The target here is Immunity protein 50 from Clostridia, or perhaps one domain of it; immunity proteins typically protect bacteria from toxins. The starting design is a 90-residue minibinder.

Target: MWYDGIDRNTFIKQIYTKVPELLNVRIDAISLKRDGTEVSVVFDMPVYPDNPPEKWNGNNTVSIEISFFVISEFKLEMKDRYMYGNIDIFSHESKIKIVVDGSILCSFVAEAAVIQRMSAYIDTEI
Starting design: FDFFEFLLDELADILDDAYRIIDDPDNGQALIILKSEEGAKKLKDKLREILEERLDDDYSYFLVLAPNDVRTEEGIRDGFLVVVDIREVQ

The predicted pose of the binder on its target:
Amino acid sequence: MWYDGIDRNTFIKQIYTKVPELLNVRIDAISLKRDGTEVSVVFDMPVYPDNPPEKWNGNNTVSIEISFFVISEFKLEMKDRYMYGNIDIFSHESKIKIVVDGSILCSFVAEAAVIQRMSAYIDTEI
Amino acid sequence: FDFFEFLLDELADILDDAYRIIDDPDNGQALIILKSEEGAKKLKDKLREILEERLDDDYSYFLVLAPNDVRTEEGIRDGFLVVVDIREVQ
């Protein structure tokens, strides 16, 4: 699963009976931070949780932020101003490889990753 | 309780050997790049001990050590990154 190597992944496994694959998701931000040491990726989950916490009642969309640390081989090409794509996160030679393929092309390698937060909101476009 | 102020007081000797300290208390995050793996491991182990003893159950922590080269005035040097990240449990 794409989240297996990511720290702080207990909550996502509790709110989904099956955590979805990240296919054609809306990407809000990709940020290169901390003098190139960190990349933050913010995107919407493709499916609303089937077991959400009560405080999320009334919402229809979940945003997630993942931080990646000790970055190498960072590449980004933006084909369109509306950022969407498939996000693949997998173990590669004891490191984490991230590949985004869609209206943007992004890839990088990281030593560690953590889910920073998940937040629910209303998206009127769905 | 100001965790980052406590860090500076308790761990000053280890942090004197840092190439770089990036602190972001508003986001509960600190990144420390140390000159030796032994110093970085000691920092990580002490941070874990402090967090396990003192961190409220409403909070979780993420703590990792990884090699991270650093550019210095004398060129590129081996470095060792420790990341500590504290967030309210969801």

The binder meets the target mostly through its four strands. On strand 1, R20 pairs with the target's D35 while I22 and D24 sit against R34. On strand 2, Q29 and L31 reach R34 and F69. Strand 3 brings F62 against D7, F69 and V114, with V64 and A66 beside it on A112 and E111. On strand 4, V83 touches F69, and D85 and R87 work around R8 and Q116. Two loop residues finish the job: N68 at V70, and Q90 at F11, R117 and M118. Every structure and every binding outcome below is computed; nothing has been measured in a lab.

Does a candidate carrying V64I and N68G bind the target more or less avidly than the working design, which for now is the starting one? Much less avidly, by prediction, so the working design stays. V64 lies on the target's A112 and N68 touches V70, but the model finds no trustworthy placement for the variant. Glycine has no side chain to offer V70, which may contribute; the two replacements can't be separated.

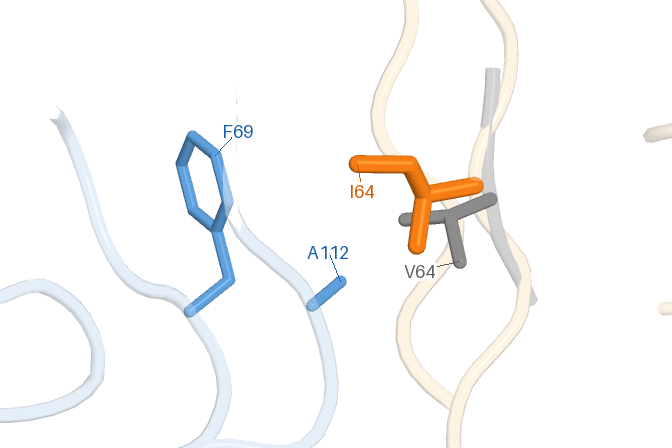
V64I in close-up, with the old side chain gray, the new one orange, and the target's F69 and A112 blue. In every panel, a dashed line is a polar contact in that particular model; the text counts only contacts that most of the models share.

How do V64F and D85N, made together, affect the binder compared with the working design? The pair is predicted to outperform it by a wide margin, and both replacements are carried forward. F64 now covers the target's E111 as well as A112, probably because the larger aromatic ring reaches further. N85 gives up the salt bridge that D85 made with R8, yet keeps hydrogen bonds to R8 and Q116. Nearby, Q29 gains hydrogen bonds to E38 and Q116, while I22 and D24 let go of R34. Which replacement matters more is unknown.

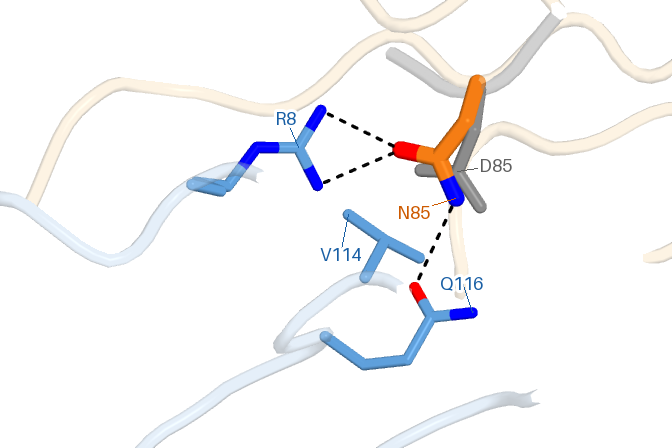
D85N in close-up, with the target's R8, V114 and Q116.

True or false: L31I, F62E and R87F together would boost affinity for the target? False; predicted affinity drops sharply, and the working design stands. L31 rests on the target's K33 and F69, F62 sits among D7, F69 and V114, and R87 packs on R8 and hydrogen-bonds to the backbone of Q116. None of these contacts can be read reliably in the variant. A likely problem is E62, which would put a negative charge near the target's own negative D7.

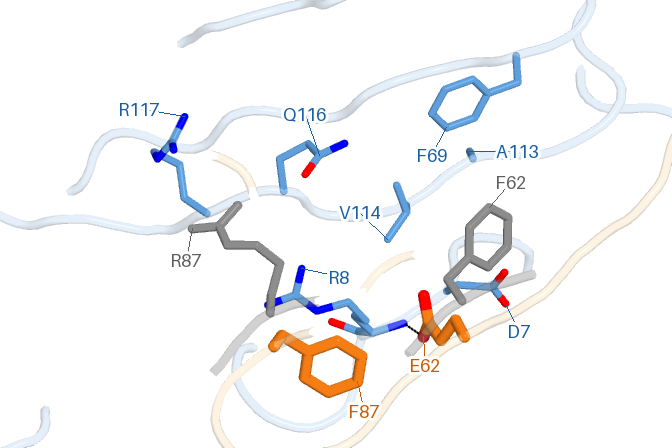
F62E and R87F in close-up, near the target's D7, R8, F69, A113, V114, Q116 and R117.

Is a candidate with D24E, F64I and L81A expected to keep, gain or lose binding? It is likely to lose a great deal, so nothing is carried forward. The new E24 does form a salt bridge with the target's K33, though it also sits near the like-charged E38. I64 keeps A112 but drops E111, and A81 has only a faint brush with V70 where L81 packed on T37. L31 also lets go of F69. The shared theme may be lost bulk, since both I64 and A81 are smaller than what they replace.

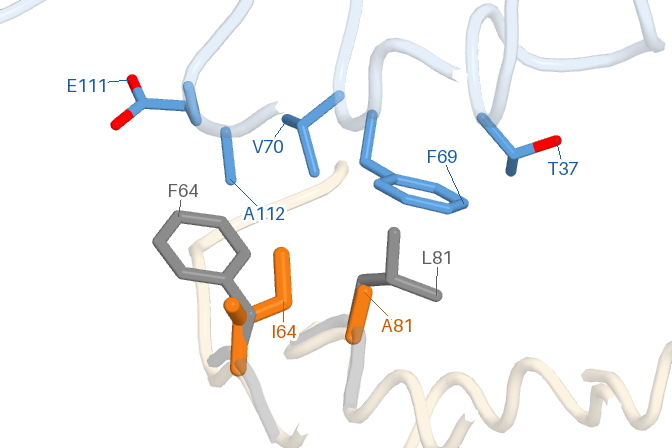
F64I and L81A in close-up, with the target's T37, F69, V70, E111 and A112.

Any binding benefit from N68Q, V70A and V84S? None is predicted; the trio is a serious liability, and the working design is unchanged. N68 hydrogen-bonds to the backbone of the target's D35 and packs on V70. V70 of the binder only grazes D35, and V84 has no lasting contact with the target. The variant's pose is too uncertain to show what replaces them. Glutamine is longer than asparagine and may not fit the same spot, but this candidate doesn't isolate it.

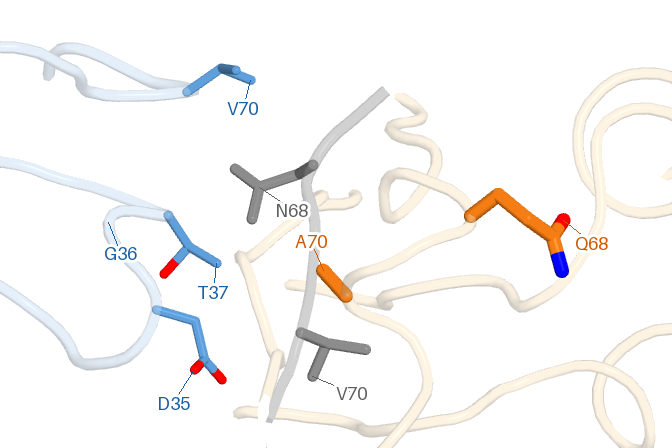
N68Q and V70A, laid onto the earlier design's pose, beside the target's D35, G36, T37 and V70.

If V70A and V83Q were made, would the result be a stronger or weaker binder? Much weaker, according to the prediction, and neither replacement is kept. The binder's V70 makes only a glancing contact with D35, whereas V83 packs directly on the target's F69. No dependable pose emerges for the variant. A plausible reason is that Q83 sets a polar side chain against an aromatic ring that valine met with plain hydrophobic contact.

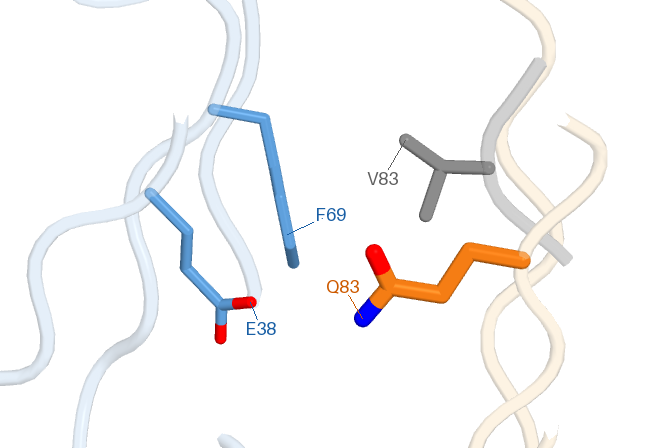
V83Q in close-up, with the target's E38 and F69.

Would a candidate with Q29S and F62N bind more or less avidly than the working design? Far less avidly, the model predicts, so the working design holds. Q29 hydrogen-bonds to the target's E38 and Q116 and also packs on F69; F62 fills the space between D7, F69 and V114. The variant has no reliable pose to compare. Both new side chains are smaller, so lost reach and lost bulk are reasonable suspects, with no way to divide the blame.

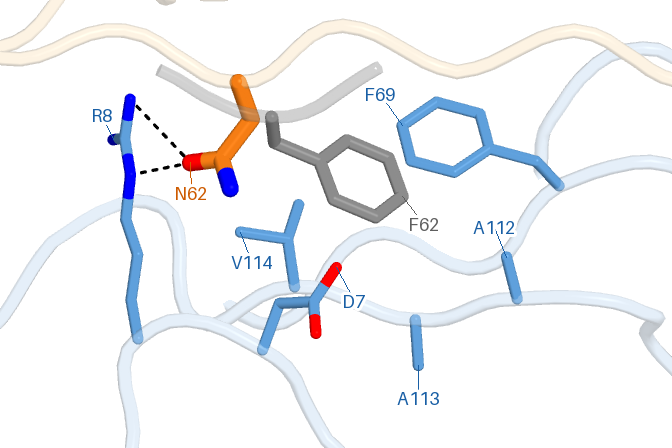
F62N in close-up, with the target's D7, R8, F69, A112, A113 and V114.

How do R20Q, N68H and V70A affect the binder compared with the working design? Together they are predicted to outperform it, by a clear margin though not a huge one, and all three are carried forward. H68 keeps the hydrogen bond to the backbone of D35 and now packs on D35, T37 and V70, perhaps thanks to its larger ring. Q20 gives up R20's salt bridge with D35, but R71 picks one up. A70 loses only a faint touch. Since V70A is part of a gain here, it is unlikely to explain the two earlier failures that included it.

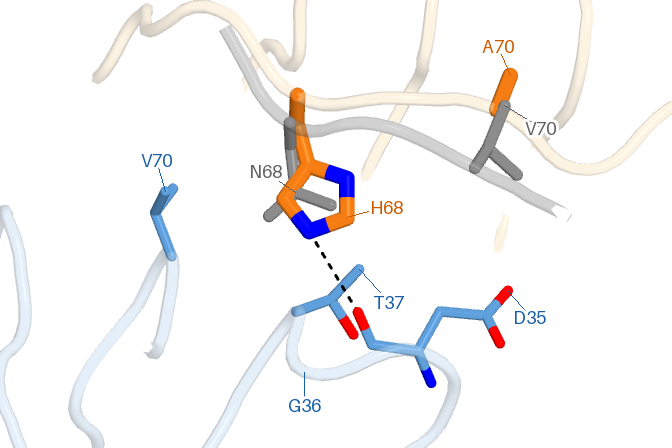
N68H and V70A in close-up, with the target's D35, G36, T37 and V70.

True or false: Q29W, L31M and Q90A would boost the binder's affinity? False; it is predicted to fall steeply, leaving the working design in place. Q29 holds E38 and Q116 through hydrogen bonds, L31 packs on T37 and F69, and Q90 packs on F11 while hydrogen-bonding to the backbone of M118. The variant can't be placed with confidence. Neither tryptophan at 29 nor alanine at 90 can replace glutamine's polar amide, which may be part of the trouble.

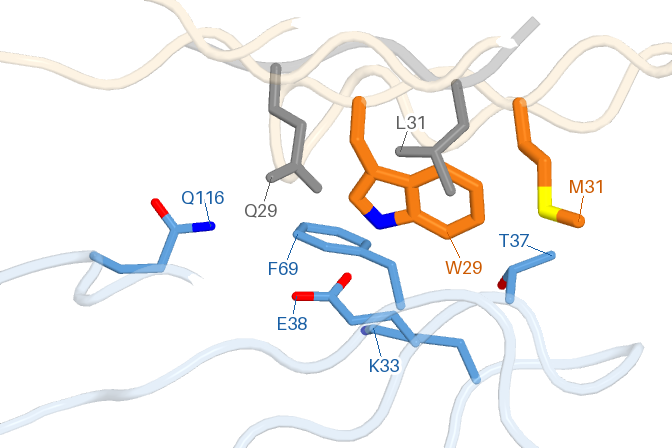
Q29W and L31M in close-up, with the target's K33, T37, E38, F69 and Q116.

Is a candidate with L34M and Y61V likely to keep, gain or lose binding? It should keep it: the prediction is about level, and the working design is retained. L34 has no settled contact with the target, and neither does M34. Y61 only skims R8, and V61 does the same. The backbones of S60 and N85 gain hydrogen bonds to R8, but this doesn't shift the result. Positions with so little contact probably have little to lose.

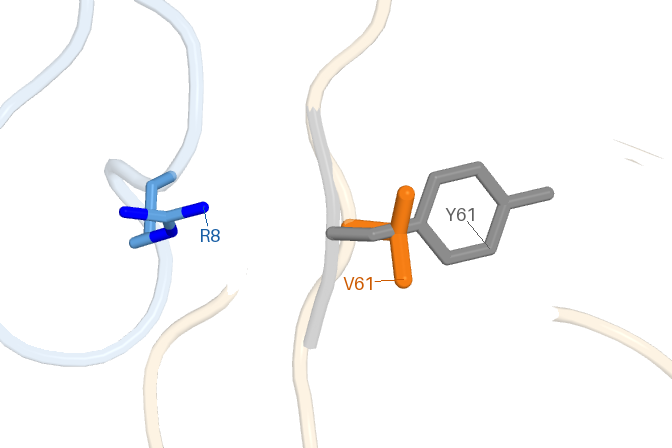
Y61V in close-up, beside the target's R8.

Any binding benefit from F62L, A66R and R71Y? No; they are predicted to be a heavy liability, and the working design remains. L62 still touches D7 and V114 but loses F69. R66 gains a salt bridge with E111, and Y71 packs on D35 where R71 had paired with it by charge. The new salt bridge evidently doesn't make up for the rest. Losing the bulk of phenylalanine beside F69 may hurt, though three replacements arrived at once.

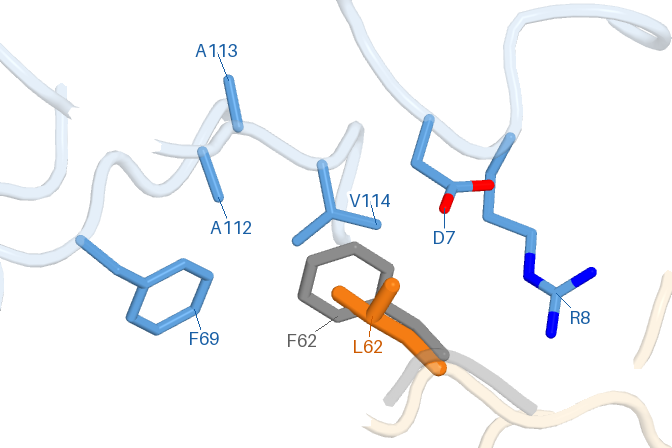
F62L in close-up, with the target's D7, R8, F69, A112, A113 and V114.

If Q29V, A66V and N85R were made, would the binder be stronger or weaker? Much weaker, by prediction, so none is adopted. Q29 and N85 both hydrogen-bond to the target's Q116, with Q29 also reaching E38 and N85 also reaching R8. A66 makes only light contact with V70 and E111. No pose is secure enough to read. R85 would bring a positive charge toward the target's positive R8, a likely source of repulsion.

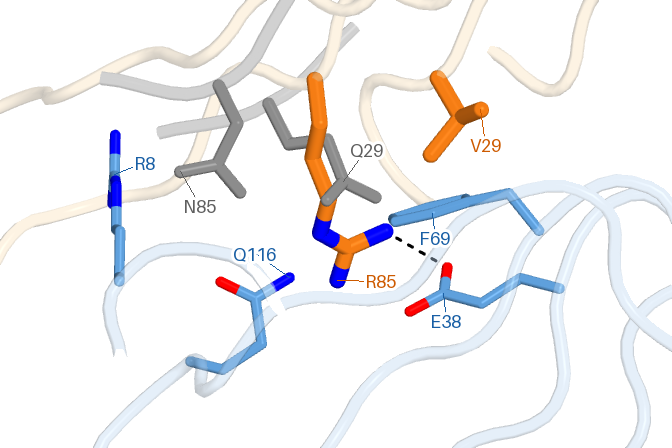
N85R and Q29V in close-up, with the target's R8, E38, F69 and Q116.

Does a candidate with Q29K, F62W and Q90E bind more or less avidly than the working design? Far less avidly, the prediction says, and the working design stands. This is a puzzle, because much of the interface looks intact. K29 forms a salt bridge with E38, and W62 keeps all of F62's partners while adding A112 and a hydrogen bond to D7. But K29 loses Q116, E90 loses the backbone of M118, and R87 loses the backbone of Q116. Those missing hydrogen bonds may matter, but the contacts alone don't settle it.

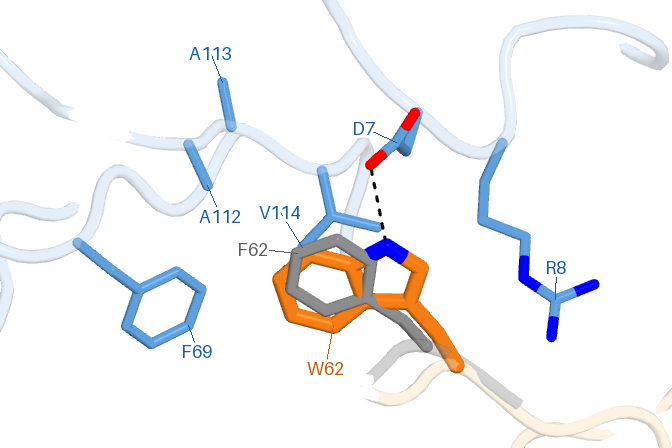
F62W in close-up, with the target's D7, R8, F69, A112, A113 and V114.

How do I22V, A66H and L81M affect the binder compared with the working design? They are predicted to match it, so the working design is kept. V22 loses I22's light touch on R34 and T37. H66 packs on V70 and E111 and hydrogen-bonds to E111, while M81 packs on T37. These added contacts bring no predicted gain, and the contact list doesn't say why.

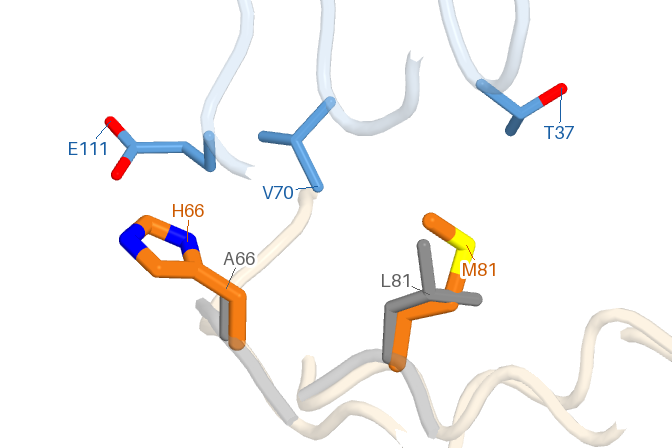
A66H and L81M in close-up, with the target's T37, V70 and E111.

True or false: L31I, A66K and V83T would boost affinity for the target? False; a large drop is predicted, and the working design stays. L31 packs on T37 and F69, V83 packs on F69, and A66 lies lightly against V70 and E111. The variant's own contacts are too uncertain to describe. T83 would turn a polar group toward F69's surroundings, a possible weakness, but it can't be separated from the other two replacements.

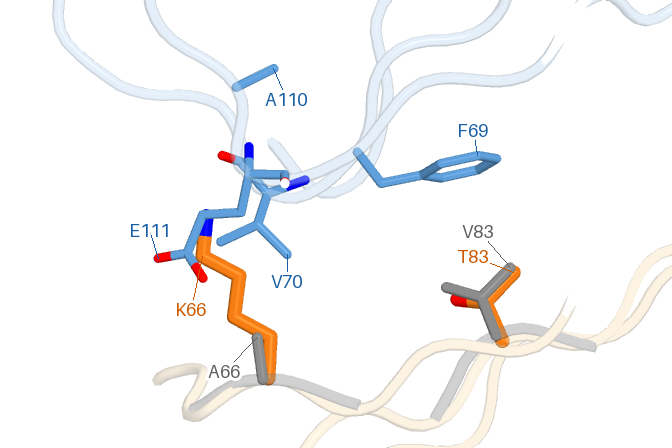
A66K and V83T, laid onto the earlier design's pose, near the target's F69, V70, A110 and E111.

Is a candidate with S60A and R87E expected to keep, gain or lose binding? It is likely to lose much of it, and neither replacement is kept. A60 only grazes R8, where S60 made a hydrogen bond. E87 still packs on R8 but no longer hydrogen-bonds to the backbone of Q116, and F62 lets go of V114. Lost hydrogen bonds are the likeliest explanation, since a negative charge near R8 ought to be welcome.

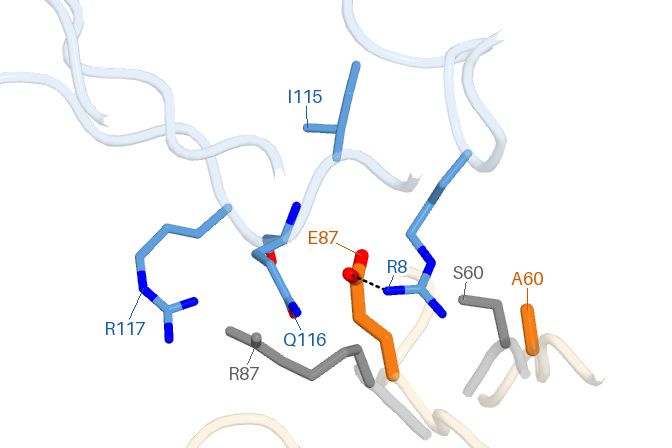
R87E and S60A in close-up, with the target's R8, I115, Q116 and R117.

The best design overall is therefore the starting one with R20Q, V64F, N68H, V70A and D85N, predicted to bind far better than where it began.

Final design: FDFFEFLLDELADILDDAYQIIDDPDNGQALIILKSEEGAKKLKDKLREILEERLDDDYSYFLFLAPHDARTEEGIRDGFLVVVNIREVQ

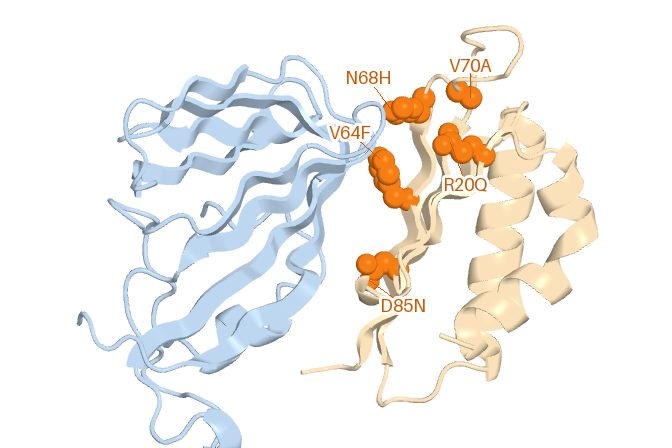
The final complex, target pale blue and binder pale orange, with the side chains that differ from the start shown as orange spheres.

What does this target want from a binder? The predictions favor a hydrophobic center around the target's F69, ringed by hydrogen bonds. F62 looks like the anchor: E, N, L and W all came with large predicted losses, though always alongside other replacements. V83 also seems best left hydrophobic, as Q and T both featured in failures. L31 fared no better as I or M, but the contacts don't explain why. Phenylalanine at 64 belongs to a strong gain, and the candidate that shrank it to isoleucine fell back.

Around that center, the predictions favor side chains that hydrogen-bond well. Glutamine at 29 reaches both E38 and Q116, and S, W, V and K all appeared in losing candidates. Asparagine at 85 serves R8 and Q116 without adding a positive charge. R87 and Q90 hold the target's backbone at Q116 and M118, and S60 holds R8. Histidine at 68 suits the D35 to T37 loop and V70, where glycine and glutamine came with losses, and R71 pairs with D35.

What to avoid, then, is shrinking F62 or F64, putting polar groups at 83, or adding positive charge near R8. Extra contacts are no guarantee either: at 66, arginine's salt bridge with E111 came with a large loss, and histidine's hydrogen bond there with no gain. Most of these lessons rest on replacements made together, so testing them one at a time would be the natural way to firm them up.